# Mutational analysis of a minibinder against MORN repeat-containing protein 4

The starting design is a 91-residue helical minibinder that lays its third helix across the aromatic-rich strands of MORN repeat-containing protein 4, with its second helix against neighbouring loops. Every structure and effect reported here rests on computational prediction rather than measurement.

Target sequence: MMEGIQTGVVKCGGYRYDDGTRYIGDWNQRGQKHGMGSMMFSDGTRYDGAFSNGVCSGLGVMCFPDGAKYEGEFMQGWFHGHGVFWRSDGMKYEGEFRGGRIWGLGLITFSDQSHGFPRNEGFFQDCRLVRKKRCPEVIQRAQKVALMARAQCDQGN

Starting design: MSEEERKEAKKILEEILELIEIQLTEDLTEEEALKIASKIYDLFQKMRNIPIPEFEYAFYKAQAIVAGMAVDREKALKELRKLLKKVRKKM

This is the structural model for those sequences.
């Protein structure tokens, strides 16, 4: 780390934490992760995407070592807004998140490509389907947001 | 980073995971679930001022576990308890 450089602008650079976690990306004036970056945690978890004031915020992709993945919007470290989540066994949710939980309109797809019976599409609260409702526009938006998150990572490399 | 900051971050993360465990094990009303979610949010705001990546990944992992509970709550609970045990062992 270059000491004494304080320009009032975002800069790009790498950092290695004591536990082996690595970050490469932009930083703000306070020495916090900011802008675009990539973080590889010591357990093998990876994040590629936007940061704000030290936390994942904006569009990003988070991959876990067991194969689970989230592609979508983050707010202050939370899965939030529109996104696509894959569980390690192949189950998928496409739709809205709030505060890290499945909350809002969306669709669950099981590993066999079915949506269950009755169909798991509609309004979710706290990860439970509470009202069945077709919501193709929300599903398409979640897919688009996930694609944008992936594309931003490919472009940033 | 001081040992006091590390202990505080670990304690906050443990409390967050324990609250998530309640969400997975209890039949909560909507009001109760929202109160727990609000408390988790407040705790995370305190923790983000302490950049300890080995605790930070646990927060993201916990969110993935919670997202999976929509289909298999028992699997989510098992995974969360493994994560909590792992966090408690650090330091």
């Amino acid at each position: 780390m270059m000491e004494g450089i304080q320009t009032g602008v975002v800069k790009c650079g790498g950092y290695r934490y004591d536990d082996g976690t690595r970050y490469i990306g932009d930083w703000n004036q306070r020495g916090q992760k900011h802008g675009m970056g990539s973080m590889m945690f010591s357990d093998g978890t990876r994040y590629d995407g936007a940061f704000s004031n030290g936390v994942c915020s904006g569009l990003g992709v988070m991959c876990f070592p067991d194969g689970a993945k989230y592609e979508g919007e983050f707010m202050q470290g939370w899965f939030h807004g529109h996104g696509v989540f894959w569980r390690s066994d192949g189950m998928k949710y496409e739709g809205e998140f709030r505060g890290g939980r499945i909350w809002g309109l969306g669709l669950i797809t099981f590993s066999d490509q079915s949506h269950g019976f009755p169909r798991n599409e509609g309004f979710f609260q706290d990860c439970r389907l509470v009202r069945k409702k077709r919501c193709p526009e929300v599903i398409q938006r979640a897919q688009k947001v996930a694609l944008m998150a992936r594309a931003q990572c490919d472009q940033g490399n | 980073m001081s040992e006091e900051e590390r202990k505080e971050a670990k304690k906050i993360l443990e409390e967050i995971l324990e609250l998530i465990e309640i969400q997975l094990t209890e039949d909560l009303t909507e009001e109760e679930a929202l109160k727990i979610a609000s408390k988790i949010y407040d705790l995370f705001q305190k923790m983000r001022n302490i950049p300890i990546p080995e605790f930070e990944y646990a927060f993201y992992k916990a969110q993935a576990i919670v997202a999976g509970m929509a289909v298999d709550r028992e699997k989510a609970l098992k995974e969360l308890r493994k994560l909590l045990k792992k966090v408690r062992k650090k330091m």

Helix 3 runs from Pro53, beside target Tyr17, to Val71, beside target Phe110, while helix 2 reaches target Trp78 and Trp103. Residues belong to the binder unless marked as the target's. Each trial mutates the parent sequence, the best design up to that point.

## Trial 1

Ile40 to Phe and Ala64 to Ile alter residues resting on target Trp78 and on target Phe64 and Phe85, respectively. With these mutations, predicted binding appears diminished. Phe40 keeps its contact and Ile64 adds target Phe79, but Tyr60 leaves target Phe64. The branched isoleucine may crowd its neighbour one helical turn away.

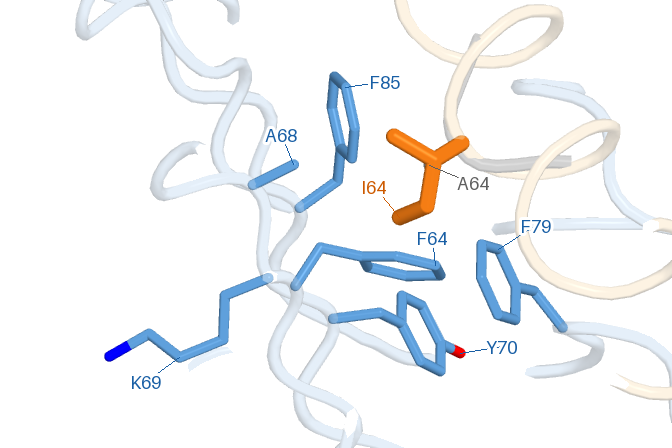
Ala64 to Ile (old side chain gray, new orange) near target Phe64, Phe79 and Phe85 (blue). These views use one predicted model apiece and draw its polar contacts as dashes; the text follows the consensus of the predictions, so the two can differ.

## Trial 2

Tyr41 to Phe removes a hydroxyl and Phe59 to Tyr adds one, both at residues lying against target Trp78. The modelled interaction loses strength against the parent sequence. Both rings stay on that tryptophan, but position 59 gives up target Gly77, perhaps shifting to accommodate the polar group.

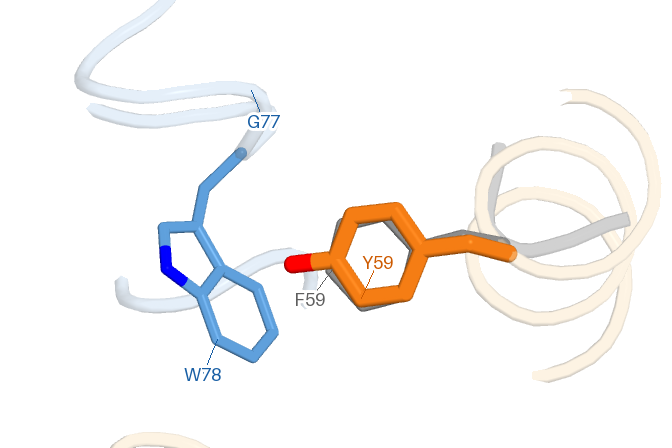
Phe59 to Tyr beside target Gly77 and Trp78.

## Trial 3

Leu34 to Glu changes a helix 2 contact with target Trp103, and Tyr57 to Ala removes a helix 3 ring touching target Phe41 and Asp43. Versus the parent sequence, the variant is predicted to bind far better, and both mutations carry forward. Glu34 has no stable partner, Ala57 retains target Phe41, and Pro53 gains target Met39. Less bulk may let helix 3 settle closer, although neither mutation is tested alone.

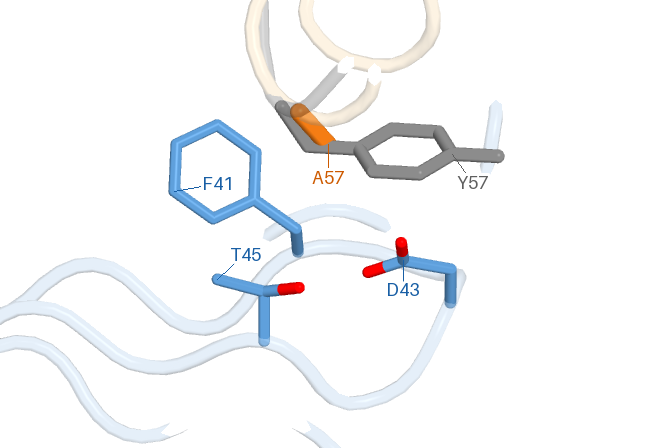
Tyr57 to Ala near target Phe41, Asp43 and Thr45.

## Trial 4

Arg48 to Pro replaces a residue that touches target Val55 and hydrogen-bonds to the backbone of target Asn53. Phe59 to Trp enlarges a ring on target Trp78. The predicted advantage lies heavily with the parent sequence. Trp59 bonds to the backbone of target Gly77, but Pro48 loses the arginine's contacts and, lacking an amide hydrogen, may distort helix 2.

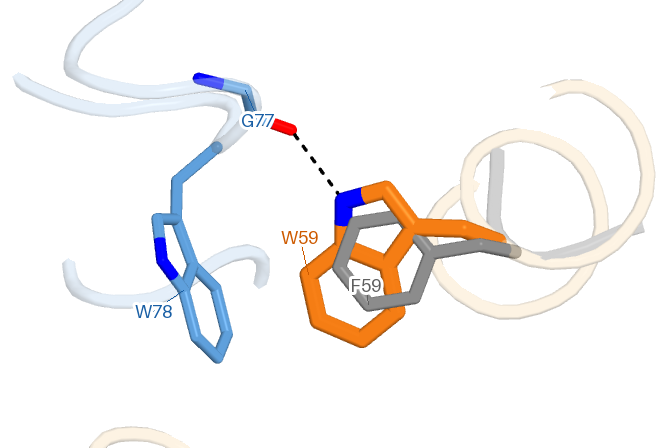
Phe59 to Trp beside target Gly77 and Trp78.

## Trial 5

Pro53 to Ser and Phe59 to Thr put polar groups at contacts with target Tyr17, Thr21, Met39 and Phe41 and with target Trp78, respectively. Asp72 to Ser and Arg73 to Asn remove charges near target Arg87 and Arg128. The computed verdict is a large loss. Ser53 retains only target Tyr17, and Ile40 leaves target Trp78. Poorer coverage of these largely nonpolar surfaces is a plausible cause.

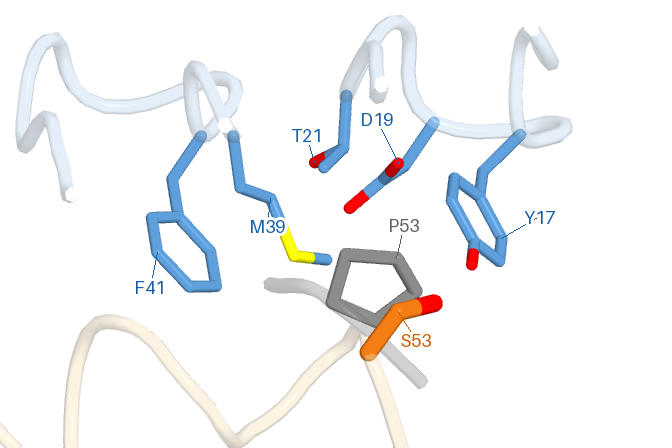
Pro53 to Ser near target Tyr17, Thr21, Met39 and Phe41.

## Trial 6

Val66 to Trp, Ala67 to Leu and Val71 to Ile enlarge residues touching, in order, target Arg101, target Phe85, and target Met91, Ile108 and Phe110. Lys75 to Arg changes a marginal contact with target Asp89. If tested, this variant is expected to come out far behind the parent sequence. Leu67 reaches further aromatic rings and Arg75 forms a salt bridge with target Asp89, so the contacts do not explain the loss. Overpacking is one possibility.

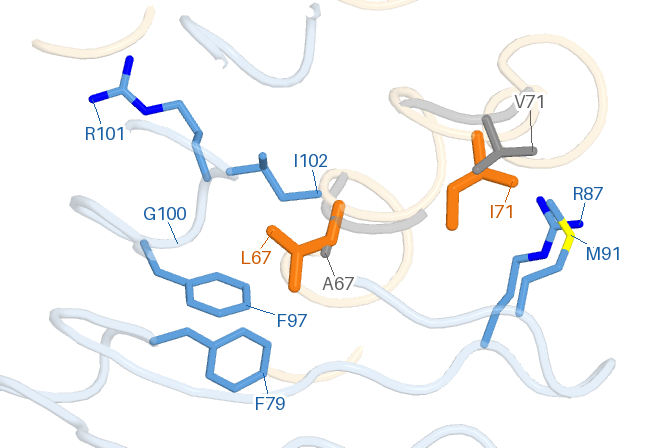
Ala67 to Leu and Val71 to Ile near target Phe79, Arg87, Met91 and Phe97.

## Trial 7

Ile40 to Leu alters a contact with target Trp78, and Pro53 to Trp enlarges the residue on the patch around target Tyr17. Glu54 to Val and Arg73 to Lys change residues near like charges, target Asp19 and Arg128. In their presence, modelled binding appears greatly diminished. Leu40 leaves target Trp78, and Trp53 holds only target Tyr17. The lost packing probably outweighs any relief of repulsion.

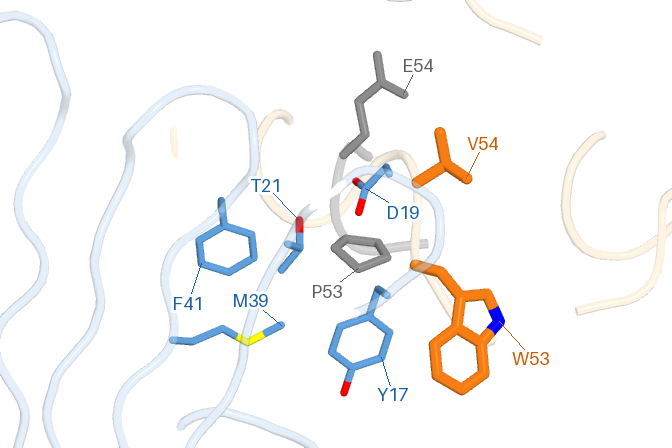
Pro53 to Trp and Glu54 to Val near target Tyr17, Asp19 and Phe41.

## Trial 8

Gln23 to Glu charges a helix 1 residue grazing target Arg101, and Ala57 to Ser adds a hydroxyl beside target Phe41. The predicted interaction keeps roughly the strength of the parent sequence, which is retained. Glu23 forms a salt bridge with target Arg101, and Ser57 hydrogen-bonds to target Asp43. These bonds may only repay the cost of displacing water.

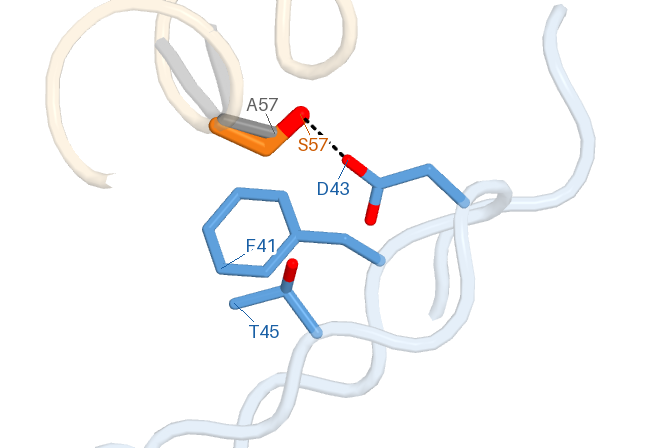
Ala57 to Ser near target Phe41, Asp43 and Thr45.

## Trial 9

Phe44 to Tyr changes a helix 2 ring on target Gly77, and Ala67 to Val extends a methyl group touching target Phe85. The variant is predicted to bind better than the parent sequence and replaces it. Tyr44 lies against target Trp78, while Val67 adds target Phe79, Phe97 and Ile102. Valine plausibly fills this hydrophobic pocket without leucine's bulk, though Tyr44 may share the credit.

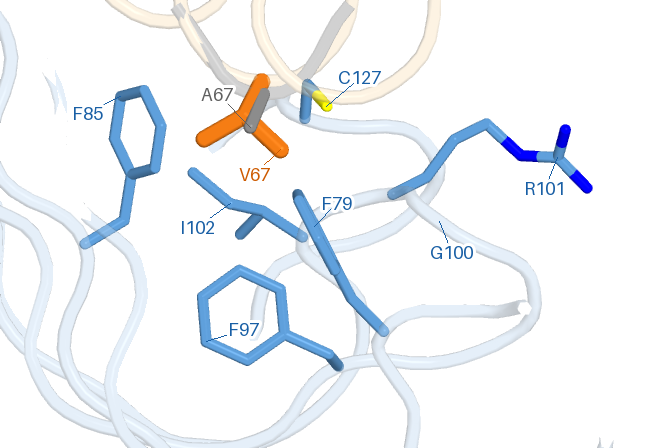
Ala67 to Val among target Phe79, Phe85, Phe97 and Ile102.

## Trial 10

Ala64 to Trp and Ala70 to Val enlarge helix 3 residues facing target Phe64 and Phe85 and target Cys127, respectively. In predicted binding, a large advantage goes to the parent sequence. Both new side chains gain neighbours, but Val71 loses target Ile108 and Phe110, and Tyr44 loses target Trp78. The added bulk may prop the binder away from the strands.

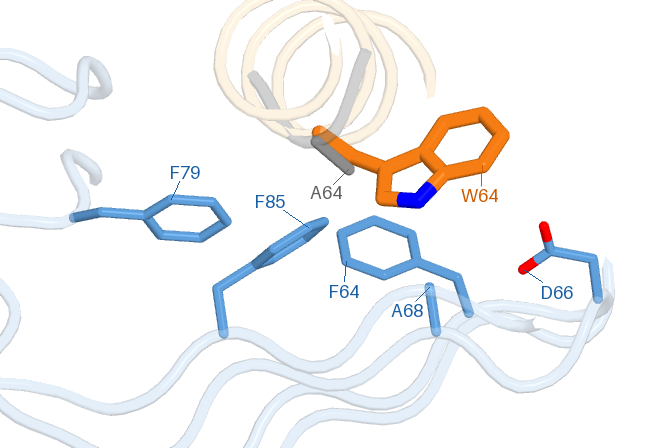
Ala64 to Trp near target Phe64, Asp66, Ala68 and Phe85.

## Trial 11

Glu26 to Lys and Ala33 to Ser change residues without stable target contacts. Ile40 to Lys and Val66 to Leu change those on target Trp78 and Arg101. The computed verdict is a gain, and all four carry forward. Lys40 and Leu66 keep those partners, while Ser33 touches target Trp103 and hydrogen-bonds to target Asp126. Nearby, Glu30 reaches target Trp103, and Glu34 forms salt bridges with target Arg98 and Arg101. Better anchoring of the start of helix 2 is a likely reason.

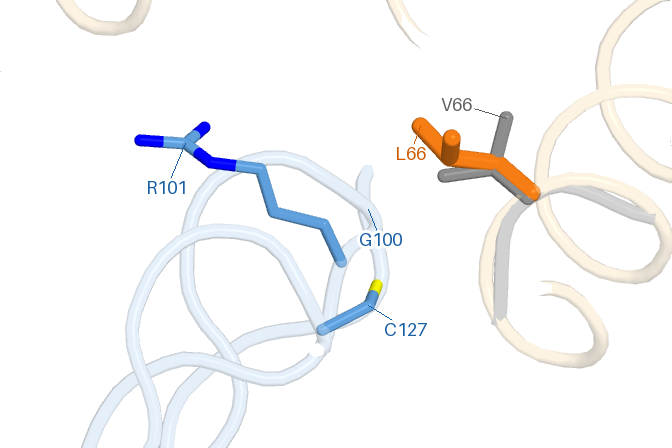
Val66 to Leu near target Gly100, Arg101 and Cys127.

## Trial 12

Gln23 to Arg replaces a hydrogen-bond partner of target Asp126. Along helix 3, Pro53 to Ser and Tyr60 to Phe alter residues that share target Phe41, and Val67 to Phe enlarges the residue in the pocket at target Phe97. In a test, the variant is expected to fall far behind the parent sequence. Arg23 gains a salt bridge and Ser53 gains hydrogen bonds, but positions 53 and 60 both leave target Phe41. Phe67 may also overfill its pocket.

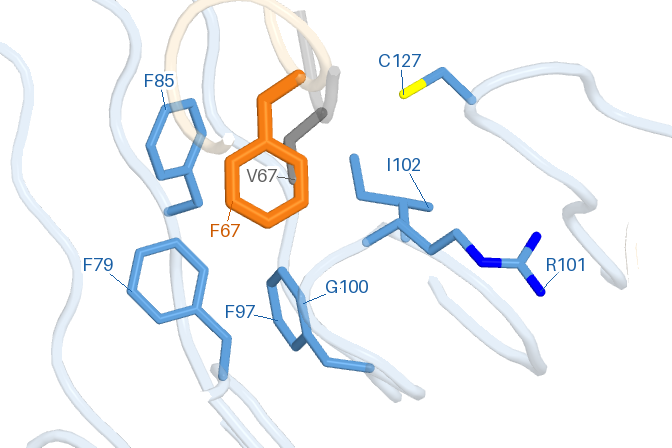
Val67 to Phe among target Phe79, Phe85, Phe97 and Ile102.

## Trial 13

Leu28 to Phe changes a loop residue whose backbone bonds to target Arg128, and Glu30 to Asp shortens a side chain on target Trp103. With this pair, predicted binding appears essentially unaffected, and the parent sequence stays. Phe28 only brushes the arginine, while Asp30 hydrogen-bonds to target Gln125, suggesting an even trade at the interface edge.

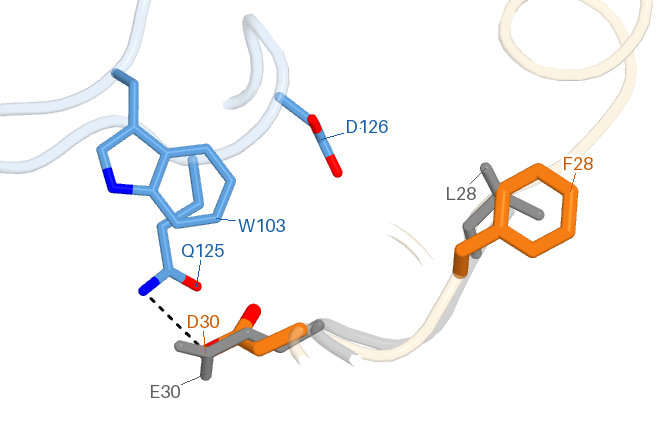
Glu30 to Asp and Leu28 to Phe, with target Trp103, Gln125 and Asp126.

## Trial 14

Leu28 to Phe, Arg48 to Phe and Gly68 to Lys replace residues hydrogen-bonded to target Arg128, Asn53 and Arg87, respectively. Tyr60 to Ser removes a ring lodged among target Phe41, Cys56, Met62, Phe64 and Gly77. The modelled interaction loses much strength against the parent sequence. The binder adopts a different pose, with Lys68 pairing with target Asp43. Emptying a central hydrophobic site while adding bulk at a glycine may undermine the original fit.

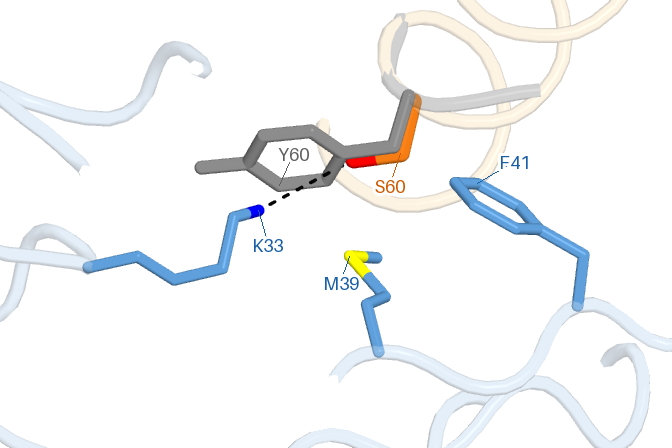
Tyr60 to Ser near target Lys33, Met39 and Phe41, with the old binder laid onto the new pose.

## Trial 15

Glu34 to Asp shortens the acid bridging target Arg98 and Arg101. Gln63 to Arg replaces an amide bonded to the backbone of target Gly77 and Phe79. Versus the parent sequence, the variant is predicted to bind far worse. Asp34 loses the salt bridges, and Arg63 loses the bond to target Phe79. Both sites seem to depend on precise side-chain reach.

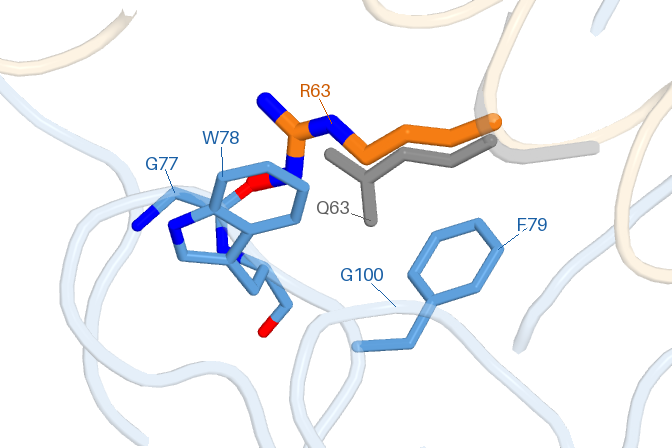
Gln63 to Arg near target Gly77, Trp78, Phe79 and Gly100.

## Trial 16

Glu34 to Asn neutralizes the same acid, and Pro53 to Gly removes the ring on target Tyr17 and its neighbours. Gln45 to Gly and Glu56 to Phe change faint contacts with target Gln76 and Phe41. The predicted advantage rests with the parent sequence. Phe56 settles on target Phe41, but Asn34 and Gly53 only skim the target. Lost charge pairing, lost packing and glycine's flexibility could each contribute.

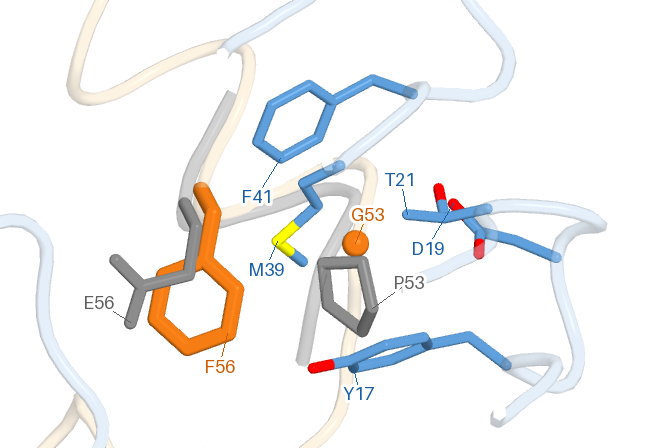
Pro53 to Gly and Glu56 to Phe near target Tyr17, Thr21 and Phe41.

## Trial 17

Tyr60 to Leu shrinks the central ring, and Ala64 to Met lengthens its neighbour on target Phe64 and Phe85. The computed verdict is about neutral, so neither is kept. Leu60 retains only target Phe41 and Met62, while Met64 adds target Ala68. Flexible methionine may fit where isoleucine and tryptophan do not, or the two size changes may offset each other.

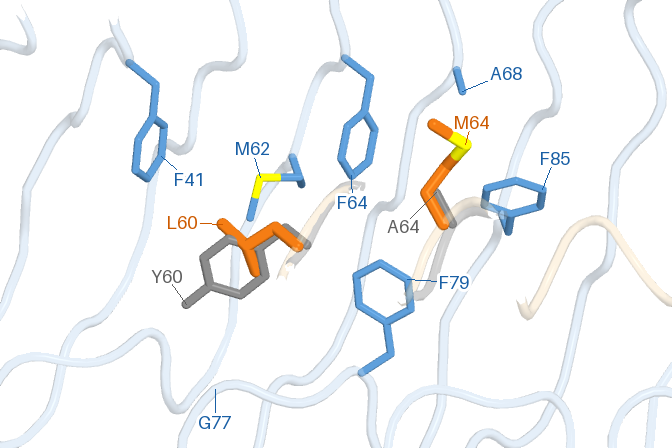
Tyr60 to Leu and Ala64 to Met near target Phe41, Met62, Phe64 and Phe85.

## Final design and target preferences

The best design comes from trial 11 and includes the mutations of trials 3 and 9. Its interface is modelled with confidence, and it is predicted to bind far better than the start.

Final design: MSEEERKEAKKILEEILELIEIQLTKDLTEEESEKIASKKYDLYQKMRNIPIPEFEAAFYKAQAILVGMAVDREKALKELRKLLKKVRKKM

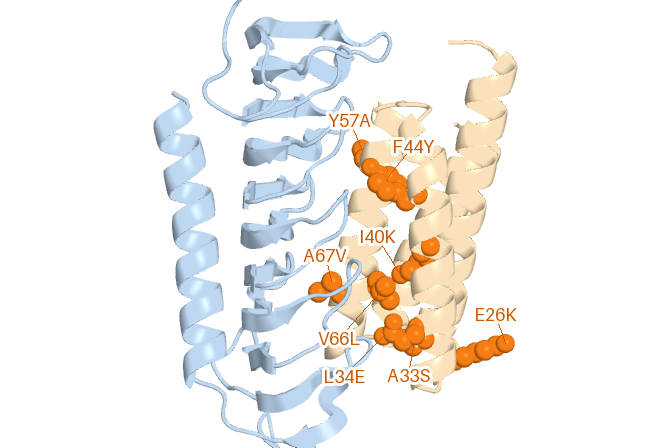
The final complex, with the target pale blue, the binder pale orange and side chains that differ from the start as orange spheres.

The predictions favor a helix 3 whose side chains match the target's hydrophobic strands in size: compact Pro53, a small residue at 57, Phe59 against target Trp78, a large hydrophobic residue at 60, and valine at 67. Alanine suits 64, with methionine tolerated alongside Leu60, and Gln63 supplies hydrogen bonds to the target backbone. Gly68, Ala70 and Val71 complete this face. On helix 2, the favored arrangement has Ser33 bonded to target Asp126, Glu34 paired with target Arg98 and Arg101, Lys40 and Tyr44 on target Trp78, and Arg48 bonded to target Asn53.

The predictions disfavor variants that replace Pro53, Phe59, Gln63 or Arg48, shorten Glu34, put isoleucine or tryptophan at 64, or exceed valine's size at 67. Because every trial combines mutations, these preferences remain inferences. Overall, extra contacts appear to help only when the rest of the interface stays seated.